Side-chain replacements in a minibinder against a Helicobacter YceI family protein

The target, a YceI family protein from Helicobacter, had the sequence: MRKIVVGALLFSALAHASSIDTGKLSMSFTAFKTPKKVGVEGTFDGVNYRFNKDHSSVVRMLDKASATIDVSHVNLHDALKSKNVKEAFFDLFKDKNLRVTFRDIVAGENQGTILASVRMNAKSVKVPMNYTIEKDQLVVTGVLDILEFGLKNALAKLAKACEPMHQKLTWSQVQITFKAGLKD

The starting design, a 72-residue minibinder, had the sequence: SEKFVKFMEKFFKEYEKYKKKVEKELESGEISEEQFSEKIAKFFKKWAKKMIEKGMGEEELLFLLLVYLLLV

The two are predicted to dock like this:
């Protein structure tokens, strides 16, 4: 009887895992500007996160987690650049929200994969993502290709007319990084 | 669509002309770098509004934004 109780306590101690600190979240991106891959970096400051109600671990919190990103609150780390993008483009969009949902998580010990679904208006794109858990921080990364929102055929037609522009537009990939602090 | 491709072909021709004009203004000191950036952004906004007026959707507008981020 007492030997079984000791075994149960050891398993219970091993079941304790960190969870996401919802006070320590960030969403950032890197868009490539030139063929030399000089990035345009920024954050989205208007993100509404929703995590699973099961806060027993990082992986449990990420299960079916979602984010609604108000792109009009883009921060390019330059007030003029941020204002210009907002006023020239995002203010003209009817729906300024990107909707991200985590679907399929394949968990390892301190790393794994997530299949994210990114929706803009009526179109959705699947984005394979990798996550790592290091030094009490969760880092989730993936690459979104903007052309996957139904623009590949248009680019192919433009390539016949505007060869130099076609090569620049192959840099349509945006690296997306979600970071979260962890807590016990 | 063919409408979007023709629109973008015209856009690129007009942008190249406009960019050269505004670059000369910057090099001569007529405008600051901030004014240069604002002029380019206003040029894109004008064409973004034209895109909407011609019945193109938000996917086409997203493409024009991509062009802005890559070129500007």
């Amino acid at each position: 009887m007492r030997k079984i109780v000791v075994g149960a306590l050891l398993f219970s101690a091993l079941a304790h895992a960190s969870s996401i600190d919802t006070g320590k979240l960030s969403m950032s991106f890197t868009a490539f500007k030139t063929p030399k891959k000089v990035g345009v970096e920024g954050t989205f400051d208007g993100v509404n996160y929703r995590f699973n109600k099961d806060h027993s671990s990082v992986v449990r919190m990420l299960d079916k987690a979602s984010a609604t990103i108000d792109v009009s609150h883009v921060n390019l780390h330059d007030a003029l650049k941020s204002k210009n993008v907002k006023e020239a483009f995002f203010d003209l969009f009817k729906d300024k929200n990107l909707r991200v949902t985590f679907r399929d998580i394949v968990a390892g010990e301190n790393q794994g994969t997530i299949l994210a679904s990114v929706r803009m208006n009526a179109k959705s794109v699947k984005v394979p993502m990798n996550y790592t858990i290091e030094k009490d921080q969760l880092v989730v990364t993936g690459v979104l290709d903007i052309l996957e929102f139904g623009l590949k055929n248009a680019l192919a037609k433009l390539a016949k007319a505007c060869e130099p522009m076609h090569q620049k537009l192959t840099w349509s990939q945006v690296q997306i990084t979600f970071k979260a602090g962890l807590k016990d | 669509s063919e409408k979007f491709v023709k629109f973008m072909e015209k856009f690129f021709k007009e942008y190249e002309k406009y960019k050269k004009k505004v670059e000369k203004e910057l090099e001569s000191g007529e405008i600051s770098e901030e004014q240069f950036s604002e002029k380019i952004a206003k040029f894109f906004k004008k064409w973004a509004k034209k895109m909407i007026e011609k019945g193109m959707g938000e996917e086409e507008l997203l493409f024009l934004l991509l062009v802005y981020l890559l070129l500007v």

The site on the target was largely hydrophobic. Helices supplied Val85, Phe89, Leu92, Ile146, Phe149 and Leu158, strands and loops added Phe93, Met120, Leu151 and Trp171, and lysines such as Lys81 and Lys123 lay nearby. The binder met this surface with three helices, the third making most of the contacts. All structures and binding outcomes described here were computed, and none was measured. Each trial was built on and compared with the template, the best design up to that point.

Trial 1 made the replacement Phe44Ile in the binder's second helix, where the phenylalanine lay against the target's Phe89. The variant underperformed in silico. Isoleucine still reached Phe89, but a smaller, branched side chain probably matched that ring less well than another ring did.

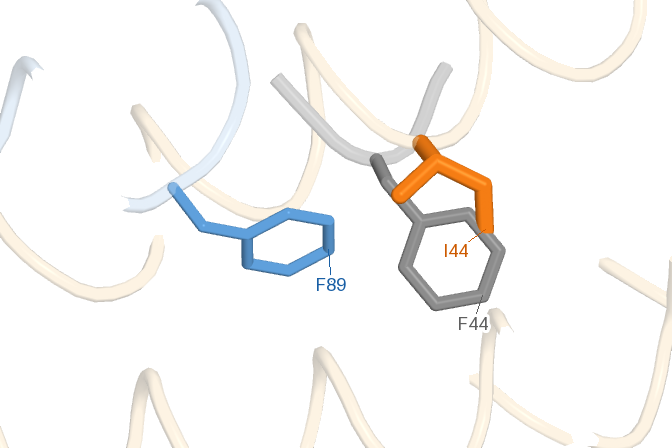
Phe44Ile beside the target's Phe89, with the old side chain in gray, the new one in orange and the target in blue. Throughout, dashed lines are the polar contacts of just the one model drawn; the text follows the consensus of the predictions, so the two can differ.

Trial 2 combined Phe44Trp, Leu61Pro and Tyr68Arg. The old residues had touched the target's Phe89, Leu92 and Phe93, and Val85 and Phe89, respectively. This design underperformed badly in silico, and no reliable binding arrangement emerged. Proline could have disrupted the third helix, and arginine brought charge to a hydrophobic patch, but the effects could not be separated.

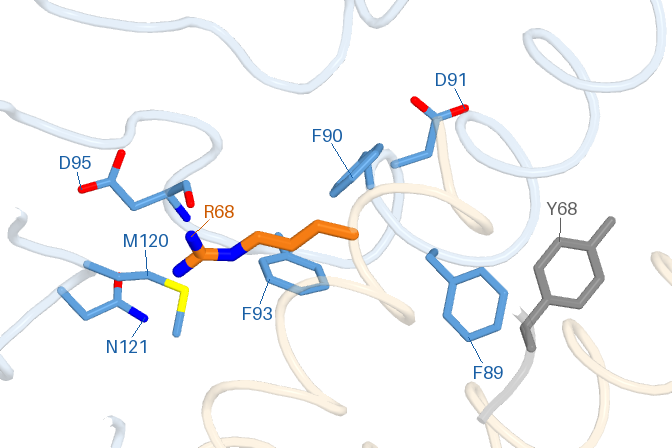
Tyr68Arg, with the variant laid onto the earlier design's pose, near the target's Phe89, Phe90 and Phe93.

Trial 3 introduced Lys45Arg, Tyr68Leu and Leu70Gln. The lysine had rested on the target's Ala88, the tyrosine on Val85 and Phe89, and the leucine on Leu169 and Trp171. In silico, the variant fell far below the template. Arginine and glutamine both formed hydrogen bonds to the target's backbone, while the new leucine kept Phe89 but lost Val85. Thinner coverage of that patch may have outweighed the new bonds.

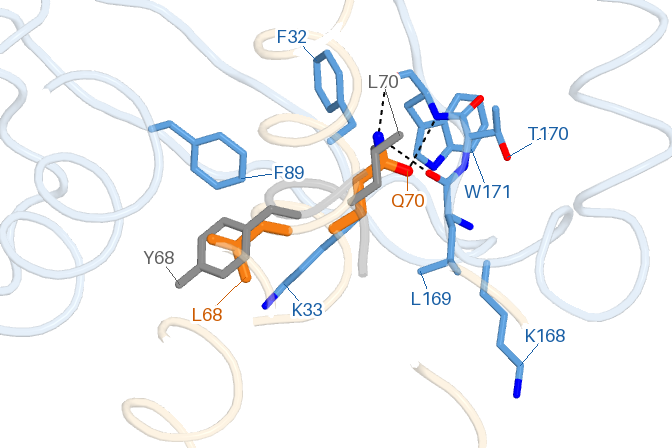
Leu70Gln and Tyr68Leu with the target's Lys33, Phe89, Leu169 and Trp171.

Trial 4 tested Glu59Arg, at a third-helix position touching the target's Lys123. Computed performance was about the same, and the template was kept. Arginine contacted the target's Phe149 and Leu151 instead and hydrogen-bonded to the Phe149 backbone, apparently trading one set of interactions for another of similar worth.

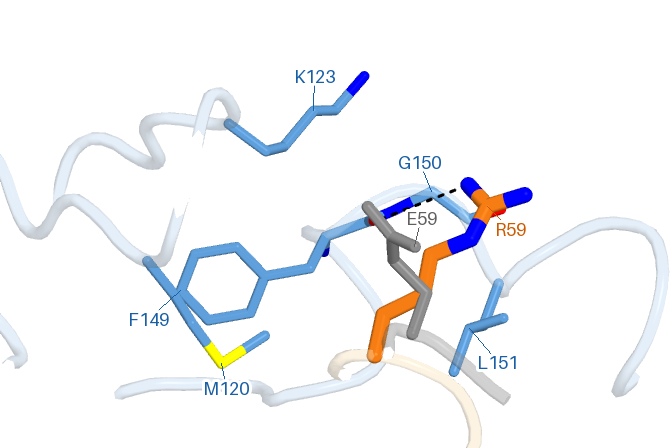
Glu59Arg near the target's Lys123, Phe149 and Leu151.

Trial 5 made the replacement Leu64Ile, where the leucine lay on the target's Phe89. It underperformed in silico. The contacts were unchanged and offered no explanation, although isoleucine, which branches close to the backbone, generally suits a helix less well.

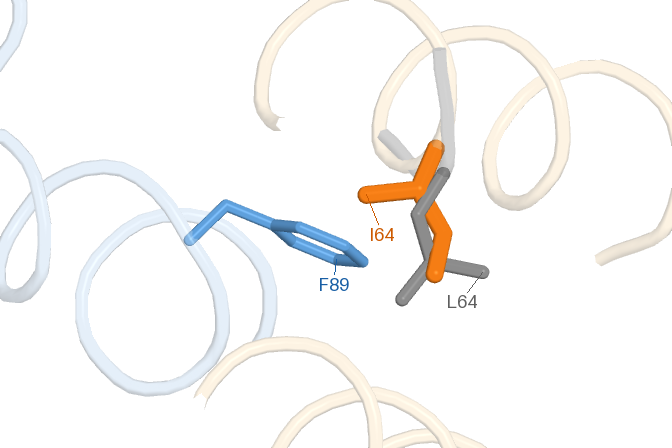
Leu64Ile beside the target's Phe89.

Trial 6 returned to the binder's ring against the target's Phe89 with Phe44Leu. The variant underperformed by a wide margin in silico. Leucine only grazed Phe89, and the binder's Leu70 lost its contacts with the target's Leu169 and Trp171. Together with trial 1, this suggested that position 44 needed phenylalanine's reach and flat face.

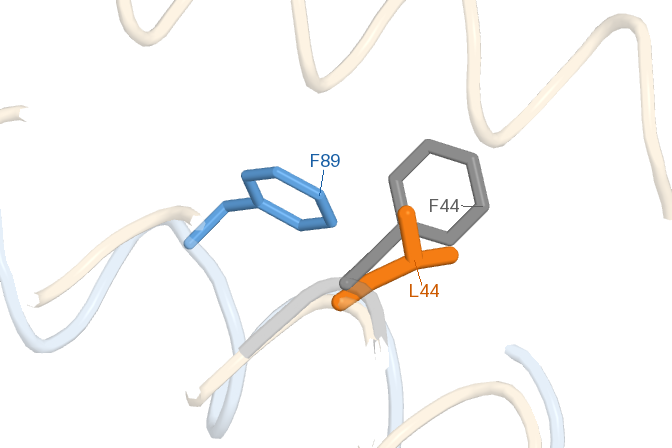
Phe44Leu beside the target's Phe89.

Trial 7 combined Ser37Glu, Glu58Phe and Leu64Phe. The serine had skimmed the target's Leu80 and Asn84, and the leucine had touched Phe89. The glutamate had lain against the target's Phe93 and Lys94, hydrogen-bonding to Asn121 and the Lys94 backbone. The design outperformed the template in silico and took its place, carrying all three replacements forward. Glu37 rested on the target's Leu80 and formed a salt bridge with Lys81. Phe58 settled among the target's Phe93, Met120, Asn121 and Phe149, and Phe64 met Phe89. More hydrophobic burial plausibly repaid the lost hydrogen bonds, but no replacement could be credited alone.

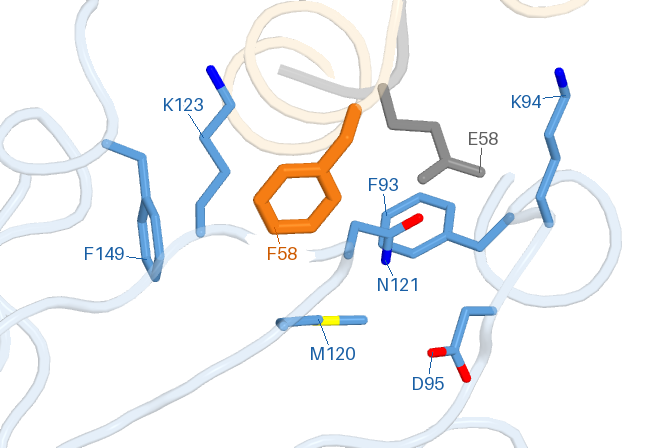
Glu58Phe among the target's Phe93, Lys94, Met120, Asn121 and Phe149.

Trial 8 introduced Glu2Asp, Tyr68Met and Leu71Gln. The glutamate had paired with the target's Lys157, the tyrosine had covered Val85 and Phe89, and the leucine had no stable partner. The variant strongly underperformed in silico. Aspartate kept the salt bridge, glutamine made only glancing contact, and methionine added the target's Asn84 and Ala88 to the tyrosine's partners. The contacts did not explain the decline, though a flexible chain may have been a poor substitute for a ring.

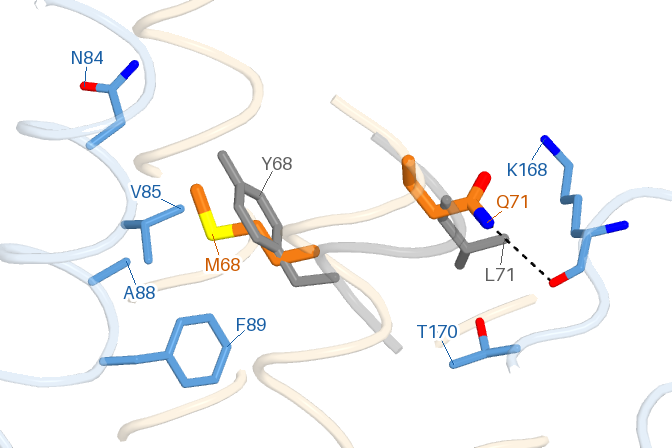
Tyr68Met and Leu71Gln with the target's Val85, Phe89, Lys168 and Thr170.

Trial 9 made the replacements Glu37Asp, Phe63Leu and Leu69Ile. The glutamate had engaged the target's Leu80 and Lys81, the phenylalanine a leucine-rich patch including Leu151, Leu155 and Leu158, and the leucine Phe32. The design roughly matched the template in silico and was not adopted. The salt bridge disappeared, Leu63 touched only the target's Ala154 and Leu155, and Ile69 had no lasting contact. The lost interactions therefore seemed dispensable, at least in this combination.

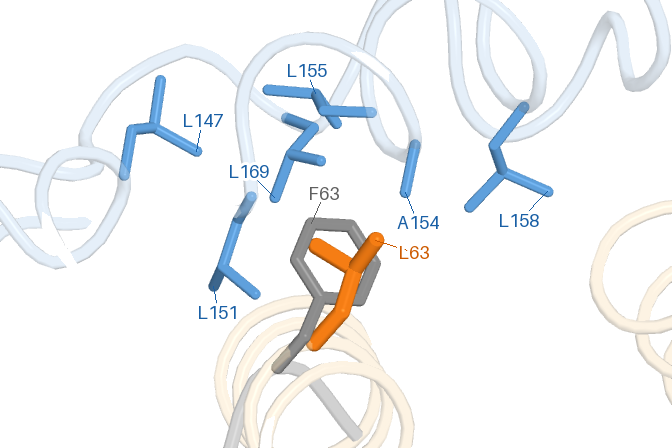
Phe63Leu among the target's Leu147, Leu151, Ala154, Leu155, Leu158 and Leu169.

Trial 10 applied Glu59Asp, Leu61Val and Leu62Thr to the third helix. The glutamate had paired with the target's Lys123 and touched Phe149 and Leu151. The binder's Leu61 had lain on the target's Phe89, Leu92 and Phe93, and its Leu62 on Ile146 and Phe149. Marked underperformance followed in silico. Aspartate preserved the salt bridge, but valine reached only Phe93 and threonine held no contact. The shorter side chains probably left the hydrophobic center underfilled.

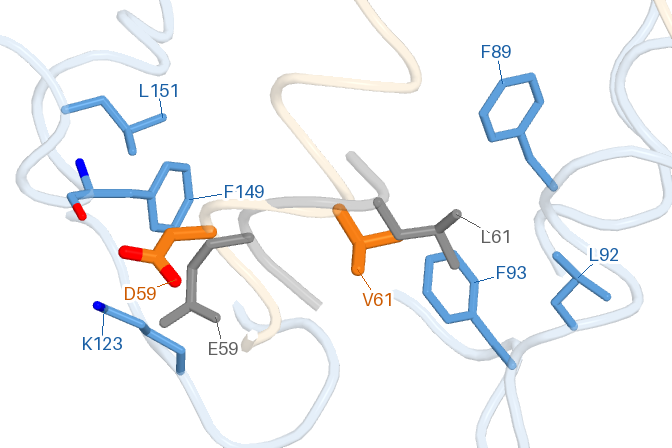
Glu59Asp and Leu61Val with the target's Phe89, Leu92, Phe93, Lys123 and Phe149.

Trial 11 combined Ala48Val, Phe58Glu and Leu69Asp. The alanine had brushed the target's Ala88, Phe89 and Leu92, the phenylalanine had sat among Phe93, Met120, Asn121 and Phe149, and the leucine had touched Phe32. The variant severely underperformed in silico and could not be placed on the target with confidence. Because the starting design had accommodated Glu58, crowding by valine or the charge of aspartate probably contributed.

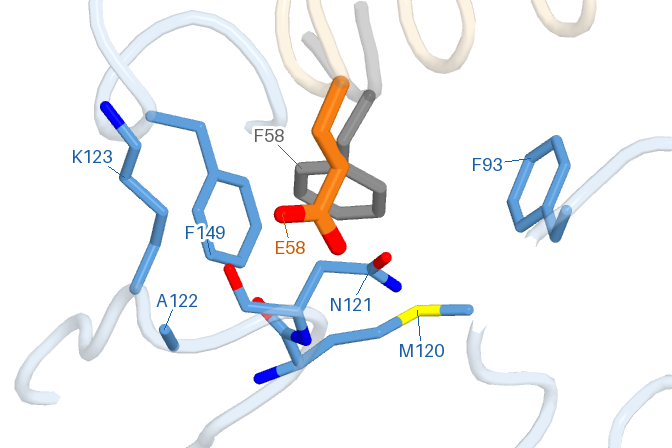
Phe58Glu, with the variant laid onto the earlier design's pose, near the target's Phe93, Met120 and Phe149.

Trial 12 introduced Val5Pro, Glu34Lys and Tyr68Glu. The valine had touched the target's Ala154, Lys157 and Leu158, the glutamate Leu80, and the tyrosine Val85 and Phe89. This design underperformed drastically in silico, with its position on the target left uncertain. Proline in the first helix and a charge facing Phe89 were both plausible causes.

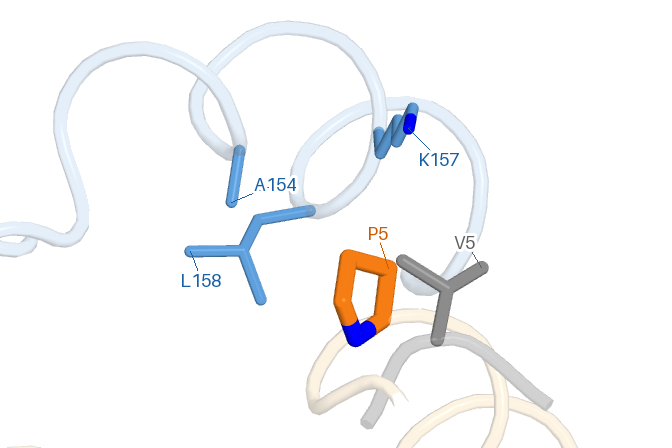
Val5Pro near the target's Ala154, Lys157 and Leu158.

Trial 13 tested Glu34Phe, Glu38Asp and Tyr68Trp. Both glutamates had rested on the target's Leu80, and the tyrosine on Val85 and Phe89. In silico, the variant underperformed greatly. Phenylalanine and tryptophan kept those partners, but aspartate lost Leu80. The binder's Glu37 also lost its salt bridge, and its Lys19 came near the like-charged Lys168 of the target. The bulkier rings may have shifted the fit.

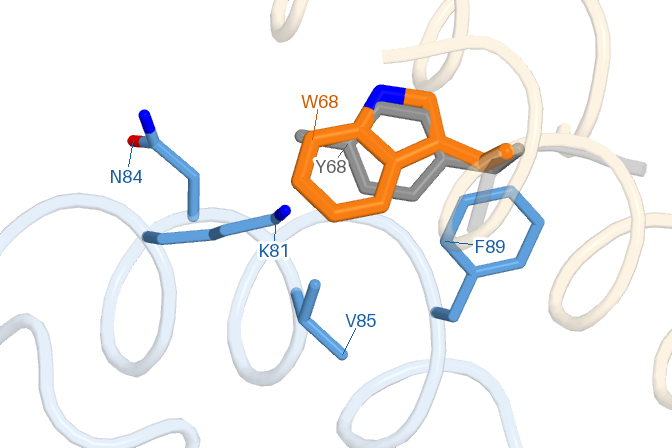
Tyr68Trp with the target's Lys81, Asn84, Val85 and Phe89.

Trial 14 examined Glu34Lys alone, at a second-helix position touching the target's Leu80. Performance in silico was essentially unchanged, and the template stayed. Lysine kept the contact, so the sign of the charge appeared unimportant here. This pointed to the other replacements as the source of the decline in trial 12.

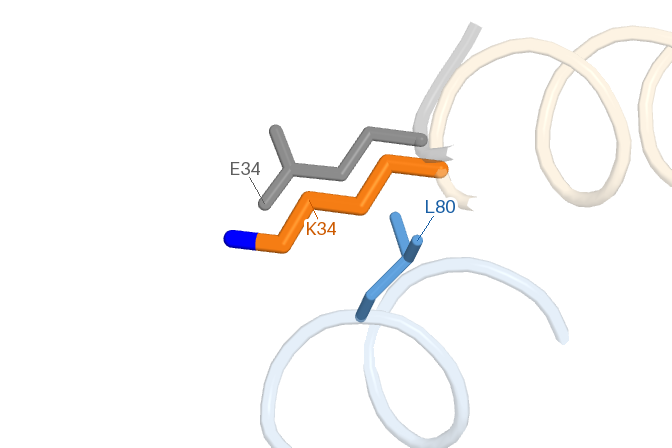
Glu34Lys beside the target's Leu80.

Trial 15 combined Phe58Leu, Phe64Tyr and Leu71Glu. The binder's Phe58 had met the target's Phe93, Met120, Asn121 and Phe149, its Phe64 had met Phe89, and its Leu71 had lacked a regular partner. The design underperformed heavily in silico. Tyrosine stayed on Phe89 and glutamate gained a salt bridge with the target's Lys168, but Leu58 retained only Met120. Poorer filling of that pocket, or an added hydroxyl in nonpolar surroundings, could have been responsible.

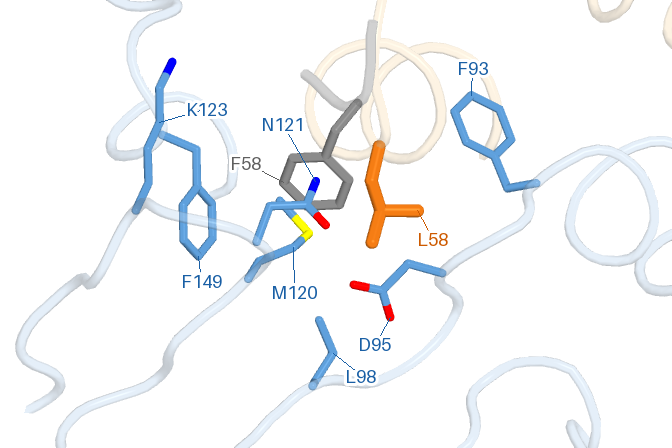
Phe58Leu near the target's Phe93, Met120, Asn121 and Phe149.

Trial 16 made the replacement Glu60Leu, where the third-helix glutamate had only grazed the target's Leu151. The variant underperformed sharply in silico. Leucine did pack against Leu151, but the binder's Phe58 lost the target's Phe149, its Leu61 lost Leu92, and its Val5 lost Leu158. The new contact may have come at the cost of the surrounding fit.

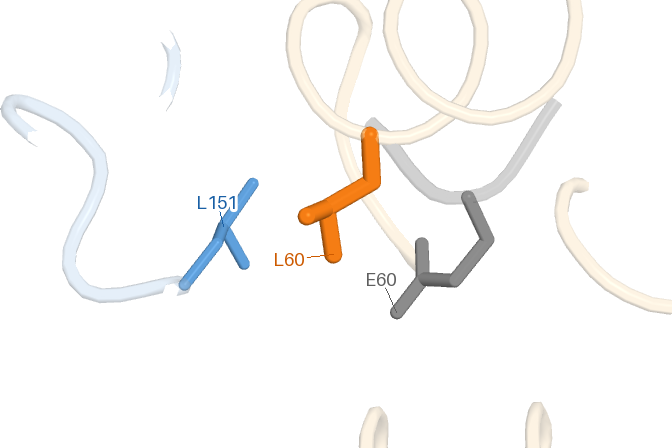
Glu60Leu beside the target's Leu151.

Trial 17 tested Leu70Gln alone, near the end of the third helix, where the leucine touched the target's Phe32, Lys168 and Trp171. It outperformed the template in silico and was retained. Glutamine lay against the target's Lys33 and Trp171 and hydrogen-bonded to the Trp171 backbone. Its amide probably satisfied a backbone group that leucine could not. The decline in trial 3, which used the earlier template, thus more likely arose from Tyr68Leu or Lys45Arg.

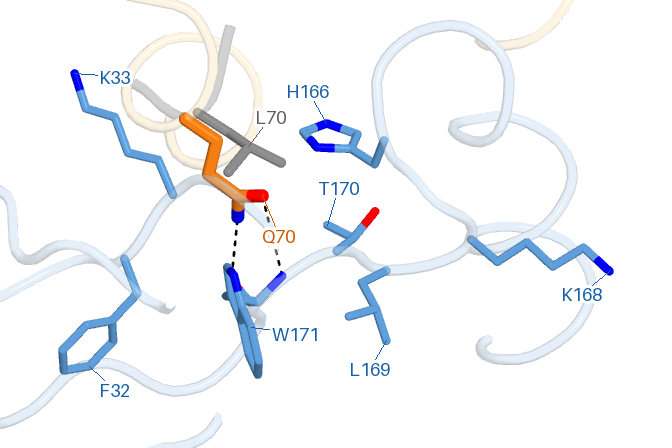
Leu70Gln with the target's Phe32, Lys33, Lys168 and Trp171.

That variant was the best design overall. It carried Ser37Glu, Glu58Phe, Leu64Phe and Leu70Gln, had a confidently predicted interface, and far outperformed the starting design in silico.

Its sequence was: SEKFVKFMEKFFKEYEKYKKKVEKELESGEISEEQFEEKIAKFFKKWAKKMIEKGMGFEELLFFLLVYLQLV

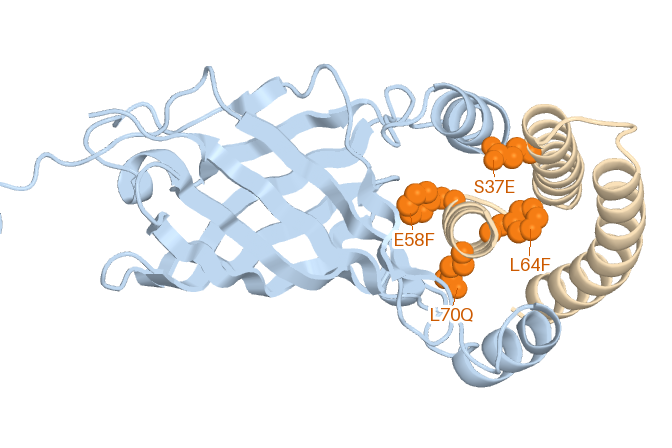
The whole final complex, with the target in pale blue, the binder in pale orange and the side chains that differ from the start as orange spheres.

For this target, the predictions favored a closely fitted hydrophobic center. The binder's Phe44, Phe64 and Tyr68 gathered around the target's Phe89. Phenylalanine at position 44 had the clearest support, and every variant lacking Tyr68 fared much worse, though each carried other changes. Grouped replacements also favored phenylalanine at binder position 58 and leucines at 61 and 62, spanning the target's Leu92, Phe93, Met120, Ile146 and Phe149. Toward the edge, the predictions favored glutamine at binder position 70, bonded to the target's Trp171 backbone, and accepted either charge at positions 34 and 59.

The predictions disfavored smaller aliphatic residues at binder position 44, isoleucine at 64 and leucine at 60. Less certainly, they argued against prolines in the helices, shortened side chains at 61 and 62, and charges facing the target's Phe89. An added contact or salt bridge was no assurance of better predicted binding when the surrounding packing suffered.